# A helical minibinder against the pyocin activator PrtN

The target was the pyocin activator protein PrtN from Comamonadaceae. Its site comprised a largely hydrophobic helix near the N-terminus, the following loop and an arginine from later in the chain.

Target sequence: MSILTQMVLIEKHGLRVDLEGLAKILDTTPPNLRRRISEQTLQIPTYVDGGKRWADIRDVAEYLDARRAEARQMHAHGARGLEVV

Starting minibinder, 67 residues: QLSPRTRRNERIVDDYLRNGIDDGDEEAGAEAEAAVSSLIDEAVAAGDEDSVRIMRSFLRVLRRLLQ

In silico complex, binder last:
């Protein structure tokens, strides 16, 4: 896990984000996030507090690190010239 | 691959962010501040200017939390 990802996100957003903040981070929309939450397909935990839905920024950072790791694995396979296609 | 010292410092910061902040743990906060400073020193020595800039900006936020 990259502590730098957490540091950047905390410096920019604080310790938690609402759905609008999360949508900006993930380059999507709040309606799309609400749909994913309802369908249980969003891979980031959310919770309700003070009448708003939030995500802990540390969980967001973990998600982004996981996506980066997956992409690096796919790149390594493709970059090897392994005619995988 | 990180050195054992770097891994330890990152764990100290991560533990504070996950637990110590919510608990108001001043000792864990002081340890986290020292750990970030050590990580900055390592990044400076490695010439990693981007990491230094990020961690110094975060250190300012951390110090405000500890006031």
């Amino acid at each position: 896990m990259s502590i730098l990802t957490q540091m950047v996100l905390i410096e920019k957003h604080g310790l938690r984000v609402d759905l609008e903040g999360l949508a900006k981070i993930l380059d999507t929309t709040p309606p799309n996030l609400r749909r994913r939450i309802s369908e249980q397909t969003l891979q980031i935990p959310t919770y309700v507090d003070g009448g708003k839905r939030w995500a802990d920024i540390r969980d967001v950072a973990e998600y982004l690190d996981a996506r980066r790791a997956e992409a690096r694995q796919m790149h390594a396979h493709g970059a090897r010239g392994l005619e995988v296609v | 691959q990180l050195s054992p010292r770097t891994r330890r410092n990152e764990r100290i910061v991560d533990d504070y962010l996950r637990n110590g902040i919510d608990d108001g743990d001043e000792e864990a906060g002081a340890e986290a501040e020292a750990a970030v400073s050590s990580l900055i020193d390592e990044a400076v020595a490695a010439g990693d200017e981007d990491s230094v800039r990020i961690m110094r900006s975060f250190l300012r936020v951390l110090r405000r939390l500890l006031q």

The binder's first helix faced target Ile3, Gln6, Ile10, Leu15 and Arg58, while its third faced Leu4, Met7, Val8, Ile10 and Glu11. All structures and binding effects described here were computed, not measured. Each variant was made from the current lead, initially the starting design, and compared with it.

## Tyrosine in place of Leu17

With tyrosine in place of binder Leu17, predicted binding was weaker. The leucine had rested against target Ile10, its backbone hydrogen-bonded to Arg58. The variant could not be placed reliably, perhaps because this spot suited leucine's shape better than a long polar ring. The lead was unchanged.

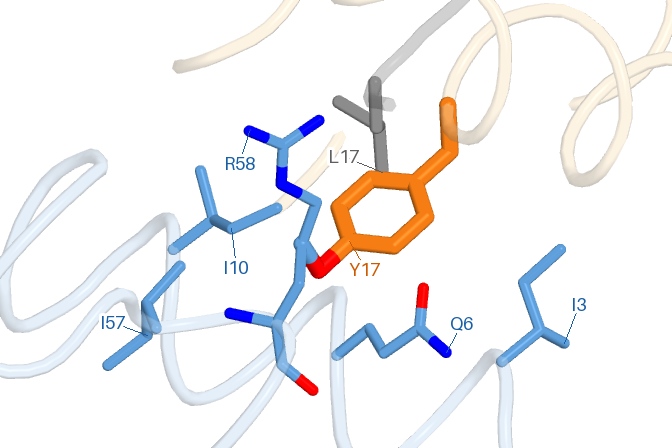
Tyrosine in place of binder Leu17 near target Ile3, Gln6, Ile10 and Arg58, with the old side chain gray, the new one orange and target residues blue. Only one of the repeated predictions is pictured each time, with dashes for its possible hydrogen bonds; some don't hold up in repeat predictions, and the text doesn't count them.

## Tyrosine in place of Leu17, leucine in place of Met55

Pairing the same tyrosine with leucine in place of Met55 also gave a predicted loss. The methionine had touched target Leu4 and Met7, and the variant's position was uncertain. Since tyrosine alone had been unfavorable, little could be inferred about the leucine. Neither was kept.

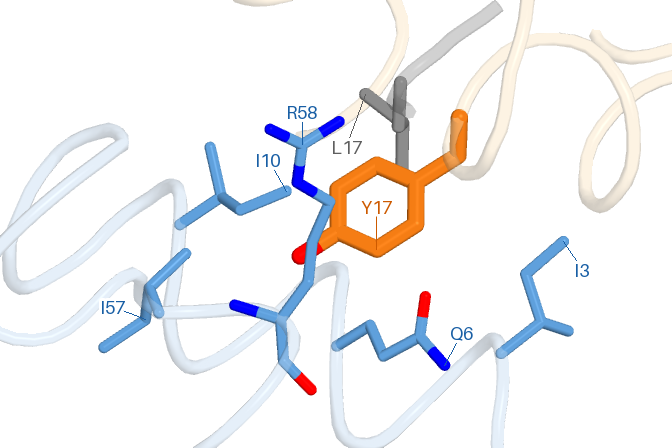
Tyrosine in place of binder Leu17, with target Ile3, Gln6, Ile10 and Arg58.

## Aspartate in place of Leu17, tryptophan in place of Ser51

A variant with aspartate in place of Leu17 and tryptophan in place of Ser51 came out behind in the prediction and was dropped. No dependable binding mode emerged. Aspartate may have put charge against target Ile10, or tryptophan may have crowded Leu4, which the small serine had touched.

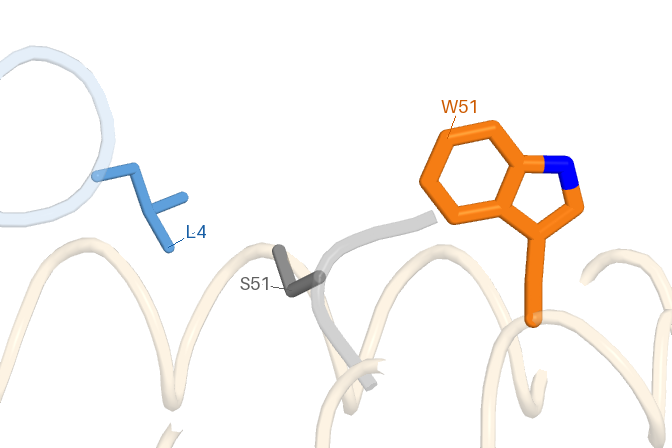
Tryptophan in place of binder Ser51 beside target Leu4, with the variant overlaid on the earlier design's pose.

## Serine in place of Arg5, arginine in place of Ser57

Serine in place of Arg5, together with arginine in place of Ser57, produced a predicted gain and a new lead. Position 5 had no lasting target contact in either form. Arg57 lay against target Glu11, as the serine had, but brought a complementary charge. That was a plausible cause, although neither substitution was tested alone.

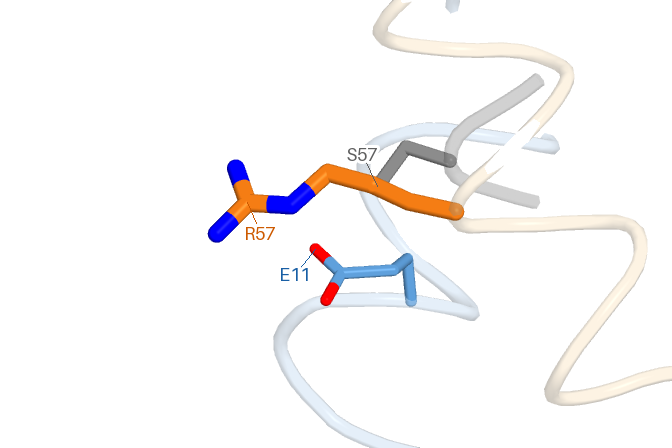
Arginine in place of binder Ser57, next to target Glu11.

## Methionine in place of Asp14

The variant with methionine in place of Asp14 was predicted to bind more tightly and became the current lead. Aspartate had hydrogen-bonded to target Gln6, whereas methionine leaned on both Gln6 and Ile3. Added packing, or the removal of charge beside a hydrophobic patch, apparently outweighed the lost bond.

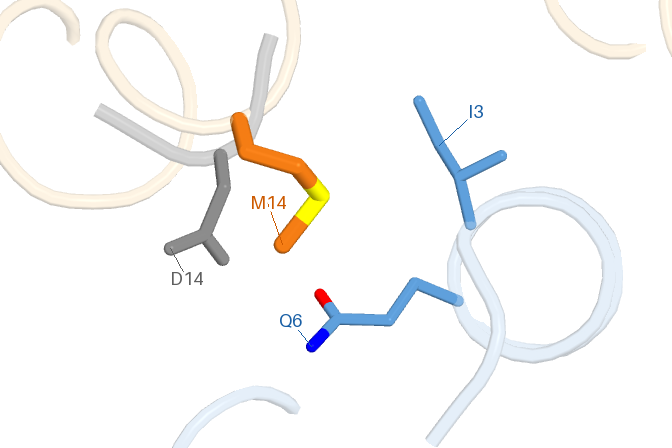
Methionine in place of binder Asp14, with target Ile3 and Gln6.

## Tryptophan in place of Glu10

Tryptophan in place of Glu10 brought a large predicted loss and was discarded. Glutamate had lain against target Ile3, presumably through its methylene groups. The variant had no convincing placement, suggesting that a rigid indole fitted poorly where a slender, flexible chain had served.

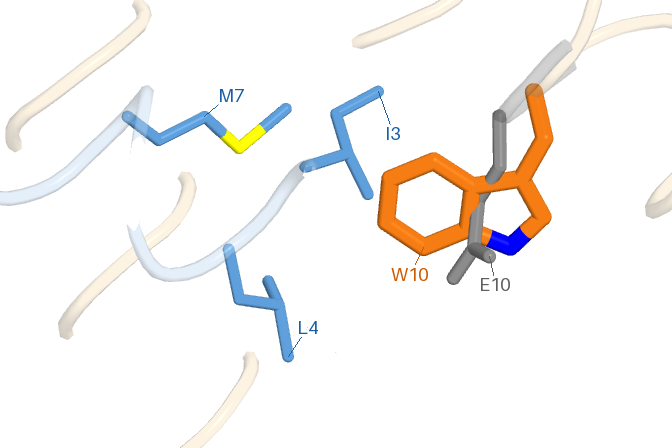
Tryptophan in place of binder Glu10, near target Ile3, Leu4 and Met7.

## Alanine in place of Val13 and Ile21, leucine in place of Met14 and Met55

With alanine in place of Val13 and Ile21, and leucine in place of Met14 and Met55, predicted binding was far weaker. The original side chains had covered target Ile3, Leu4, Gln6, Met7 and Leu15. Shrinking or reshaping them together probably eroded the hydrophobic fit, and the complex became uncertain. No single substitution could be blamed, and the lead stood.

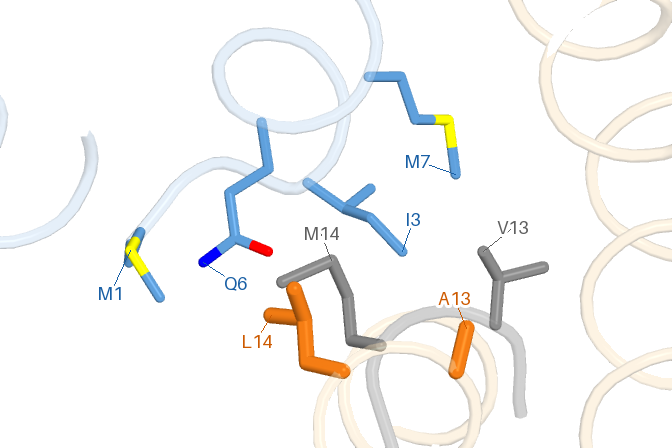
Leucine in place of binder Met14 and alanine in place of Val13, with target Met1, Ile3, Gln6 and Met7.

## Alanine in place of Asp23

Alanine in place of Asp23 left predicted binding essentially unchanged. Neither residue engaged the target consistently, so this first-helix charge seemed to matter little. The lead retained its aspartate.

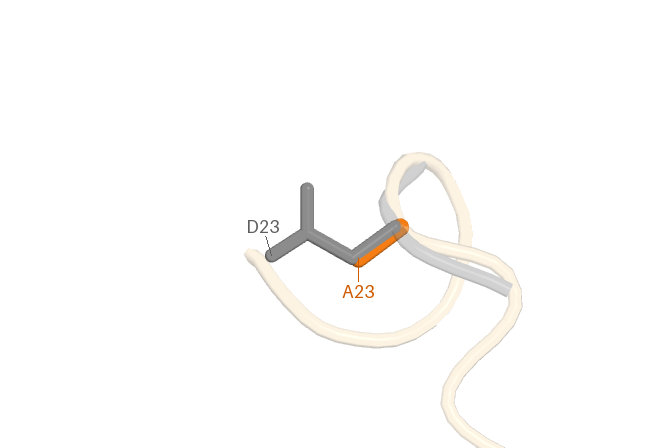
Alanine in place of binder Asp23, with no target residue near enough to draw.

## Proline in place of Gln1, alanine in place of Met14 and Val61, tyrosine in place of Met55

The next variant combined proline in place of Gln1, alanine in place of Met14 and Val61, and tyrosine in place of Met55. It came out ahead in the prediction and took the lead.

Tyr55 preserved the contacts with target Leu4 and Met7, offering them a broad aromatic face. Ala61 still met Glu11, and binder Leu65 newly reached Leu15, perhaps because the smaller alanine allowed a closer approach. Position 1 remained uninvolved. Ala14 only grazed Ile3, so methionine's packing was dispensable in this combination. The credit could not be divided among the substitutions.

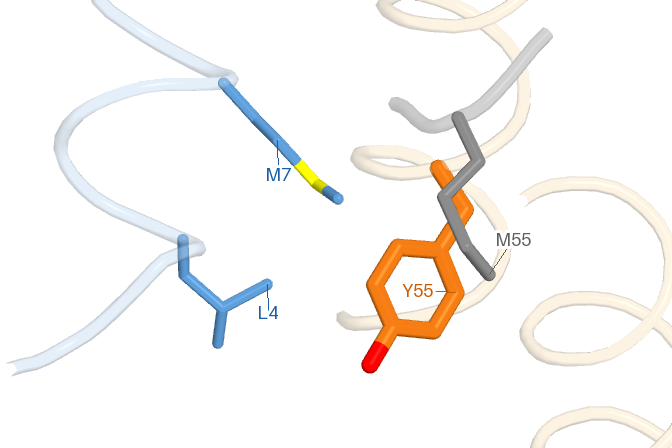
Tyrosine in place of binder Met55, with target Leu4 and Met7.

## Leucine in place of Tyr55, glutamine in place of Arg57

Leucine in place of Tyr55 with glutamine in place of Arg57 fell far behind in the prediction. In the current lead, Tyr55 covered target Leu4 and Met7, and Arg57 formed a salt bridge with Glu11. Losing the ring, the charge or both could explain the variant's poorly defined placement. It was not carried forward.

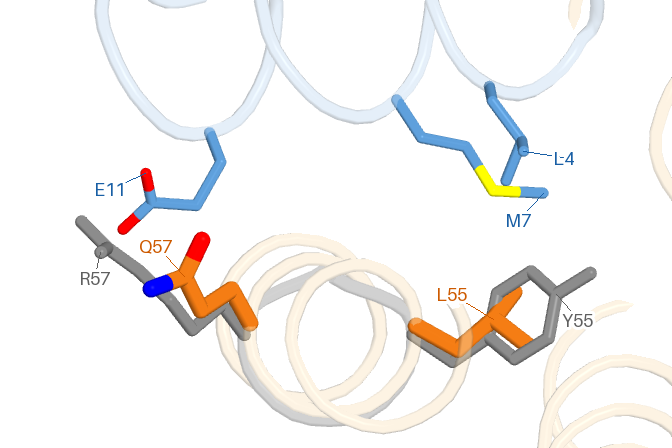
Leucine in place of binder Tyr55 and glutamine in place of Arg57, with target Leu4, Met7 and Glu11.

## Alanine in place of Val52, arginine in place of Leu66

Predicted binding was stronger with alanine in place of Val52 and arginine in place of Leu66, and both were adopted. Neither third-helix position held a steady target contact before or after, so the contacts did not explain the gain.

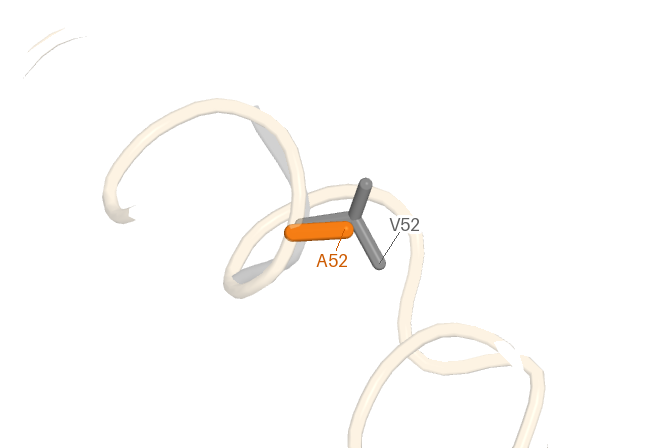
Alanine in place of binder Val52, with no target residue close enough to show.

## Methionine in place of Ser51

Methionine in place of Ser51 yielded a predicted gain and entered the lead. By this stage the serine no longer touched the target consistently, but the longer, nonpolar methionine reached Leu4. This flexible contact seemingly more than compensated as binder Tyr55 let go of Leu4 and Ile54 of Val8.

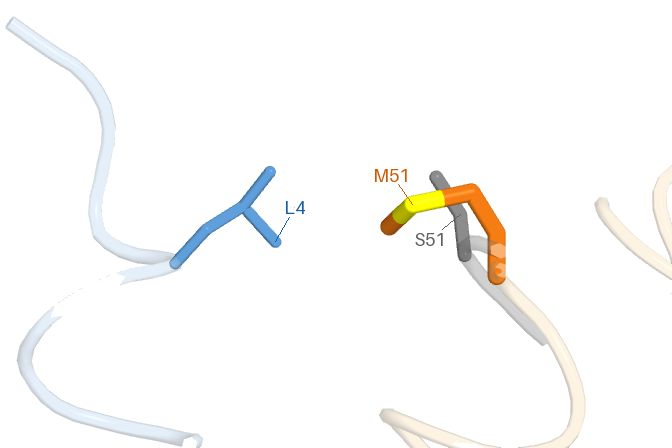
Methionine in place of binder Ser51, beside target Leu4.

## Aspartate in place of Glu42, serine in place of Met51, leucine in place of Tyr55, asparagine in place of Phe58

A variant carrying aspartate in place of Glu42, serine in place of Met51, leucine in place of Tyr55 and asparagine in place of Phe58 was predicted to bind much more weakly. Glu42 had made no regular target contact, but Met51 had covered Leu4, Tyr55 had met Met7, and Phe58 had spanned Met7 and Ile10. Stripping away so much nonpolar surface probably explained why no credible complex emerged. The lead stayed as it was.

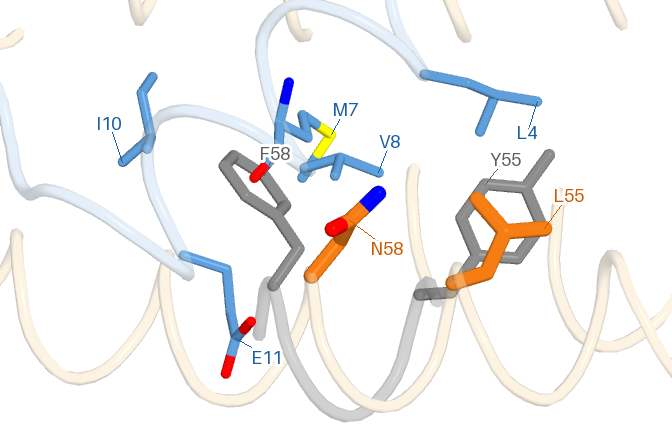
Asparagine in place of binder Phe58 and leucine in place of Tyr55, with target Leu4, Met7, Val8, Ile10 and Glu11.

## Tyrosine in place of Ala61

Tyrosine in place of Ala61 caused a predicted loss and was set aside. The ring added target Ile10 to the existing Glu11 contact, and binder Tyr55 regained Leu4. However, binder Leu17 parted from Gln6, which it had come to touch, and Leu65 from Leu15. The extra bulk may have shifted the helices, costing more than it added.

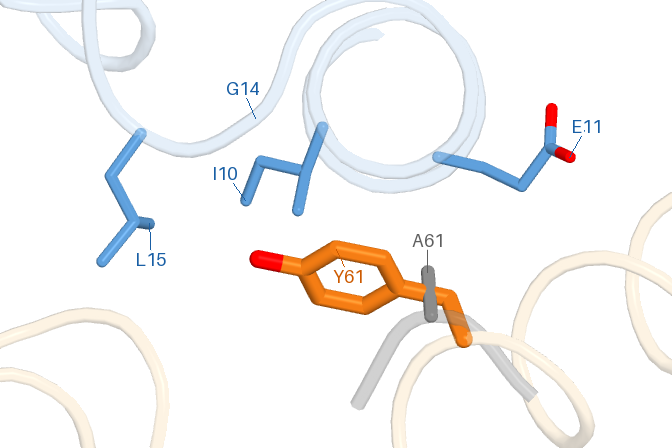
Tyrosine in place of binder Ala61, with target Ile10, Glu11, Gly14 and Leu15.

## Alanine in place of Leu17 and Ile21

With alanine in place of both Leu17 and Ile21, the predicted loss was large. Leu17 had lain against target Gln6 and Ile10, and Ile21 against Leu15. Methyl groups probably could not fill that space, and the binder's location became unclear. The lead kept both larger residues.

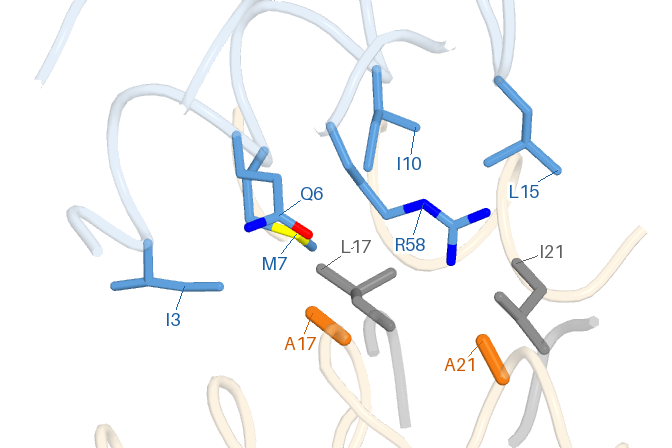
Alanine in place of binder Leu17 and Ile21, with target Ile3, Gln6, Met7, Ile10, Leu15 and Arg58.

## Isoleucine in place of Leu65

Isoleucine in place of Leu65 came out about level in the prediction. Both isomers touched target Leu15, suggesting tolerance of either branching pattern. Leucine was retained.

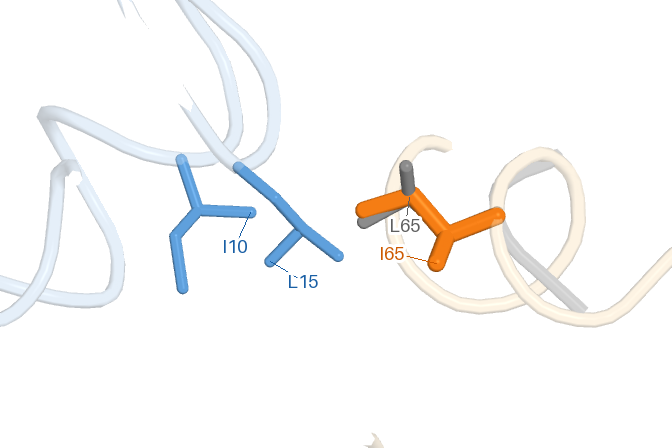
Isoleucine in place of binder Leu65, with target Ile10 and Leu15.

## What the target favored

The best design overall was the lead formed by placing methionine at position 51. It had a confidently modelled interface and was predicted to bind far more tightly than the start, from which it differed at Pro1, Ser5, Ala14, Met51, Ala52, Tyr55, Arg57, Ala61 and Arg66.

Final sequence: PLSPSTRRNERIVADYLRNGIDDGDEEAGAEAEAAVSSLIDEAVAAGDEDMARIYRRFLRALRRLRQ

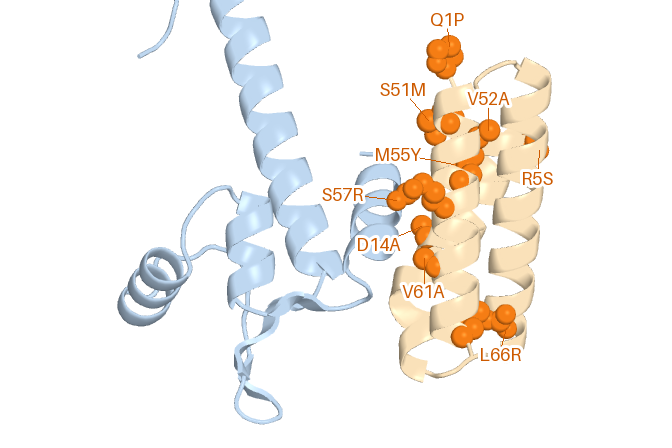
The final complex, with the target pale blue, the binder pale orange and side chains differing from the start as orange spheres.

The predictions favored broad hydrophobic coverage of the target's N-terminal helix and loop. On the binder's first helix, that meant a slender Glu10 and aliphatic Val13 against Ile3, leucine at 17 against Gln6 and Ile10, and Ile21 against Leu15. On the third, it meant flexible Met51 against Leu4, aromatic Tyr55 and Phe58 over Met7 and Ile10, a small residue at 61, and leucine or isoleucine at 65. Complementary charges completed the modelled interface, with binder Arg57 paired to target Glu11 and binder Asp22 to target Arg58. Several of these preferences rested on contacts or combined substitutions only.

The predictions disfavored bulky rings at binder positions 10, 17 and 61, aspartate rather than methionine at 14, and trimming several hydrophobic contacts at once. Every variant with leucine at 55 also came out behind, though always alongside other substitutions.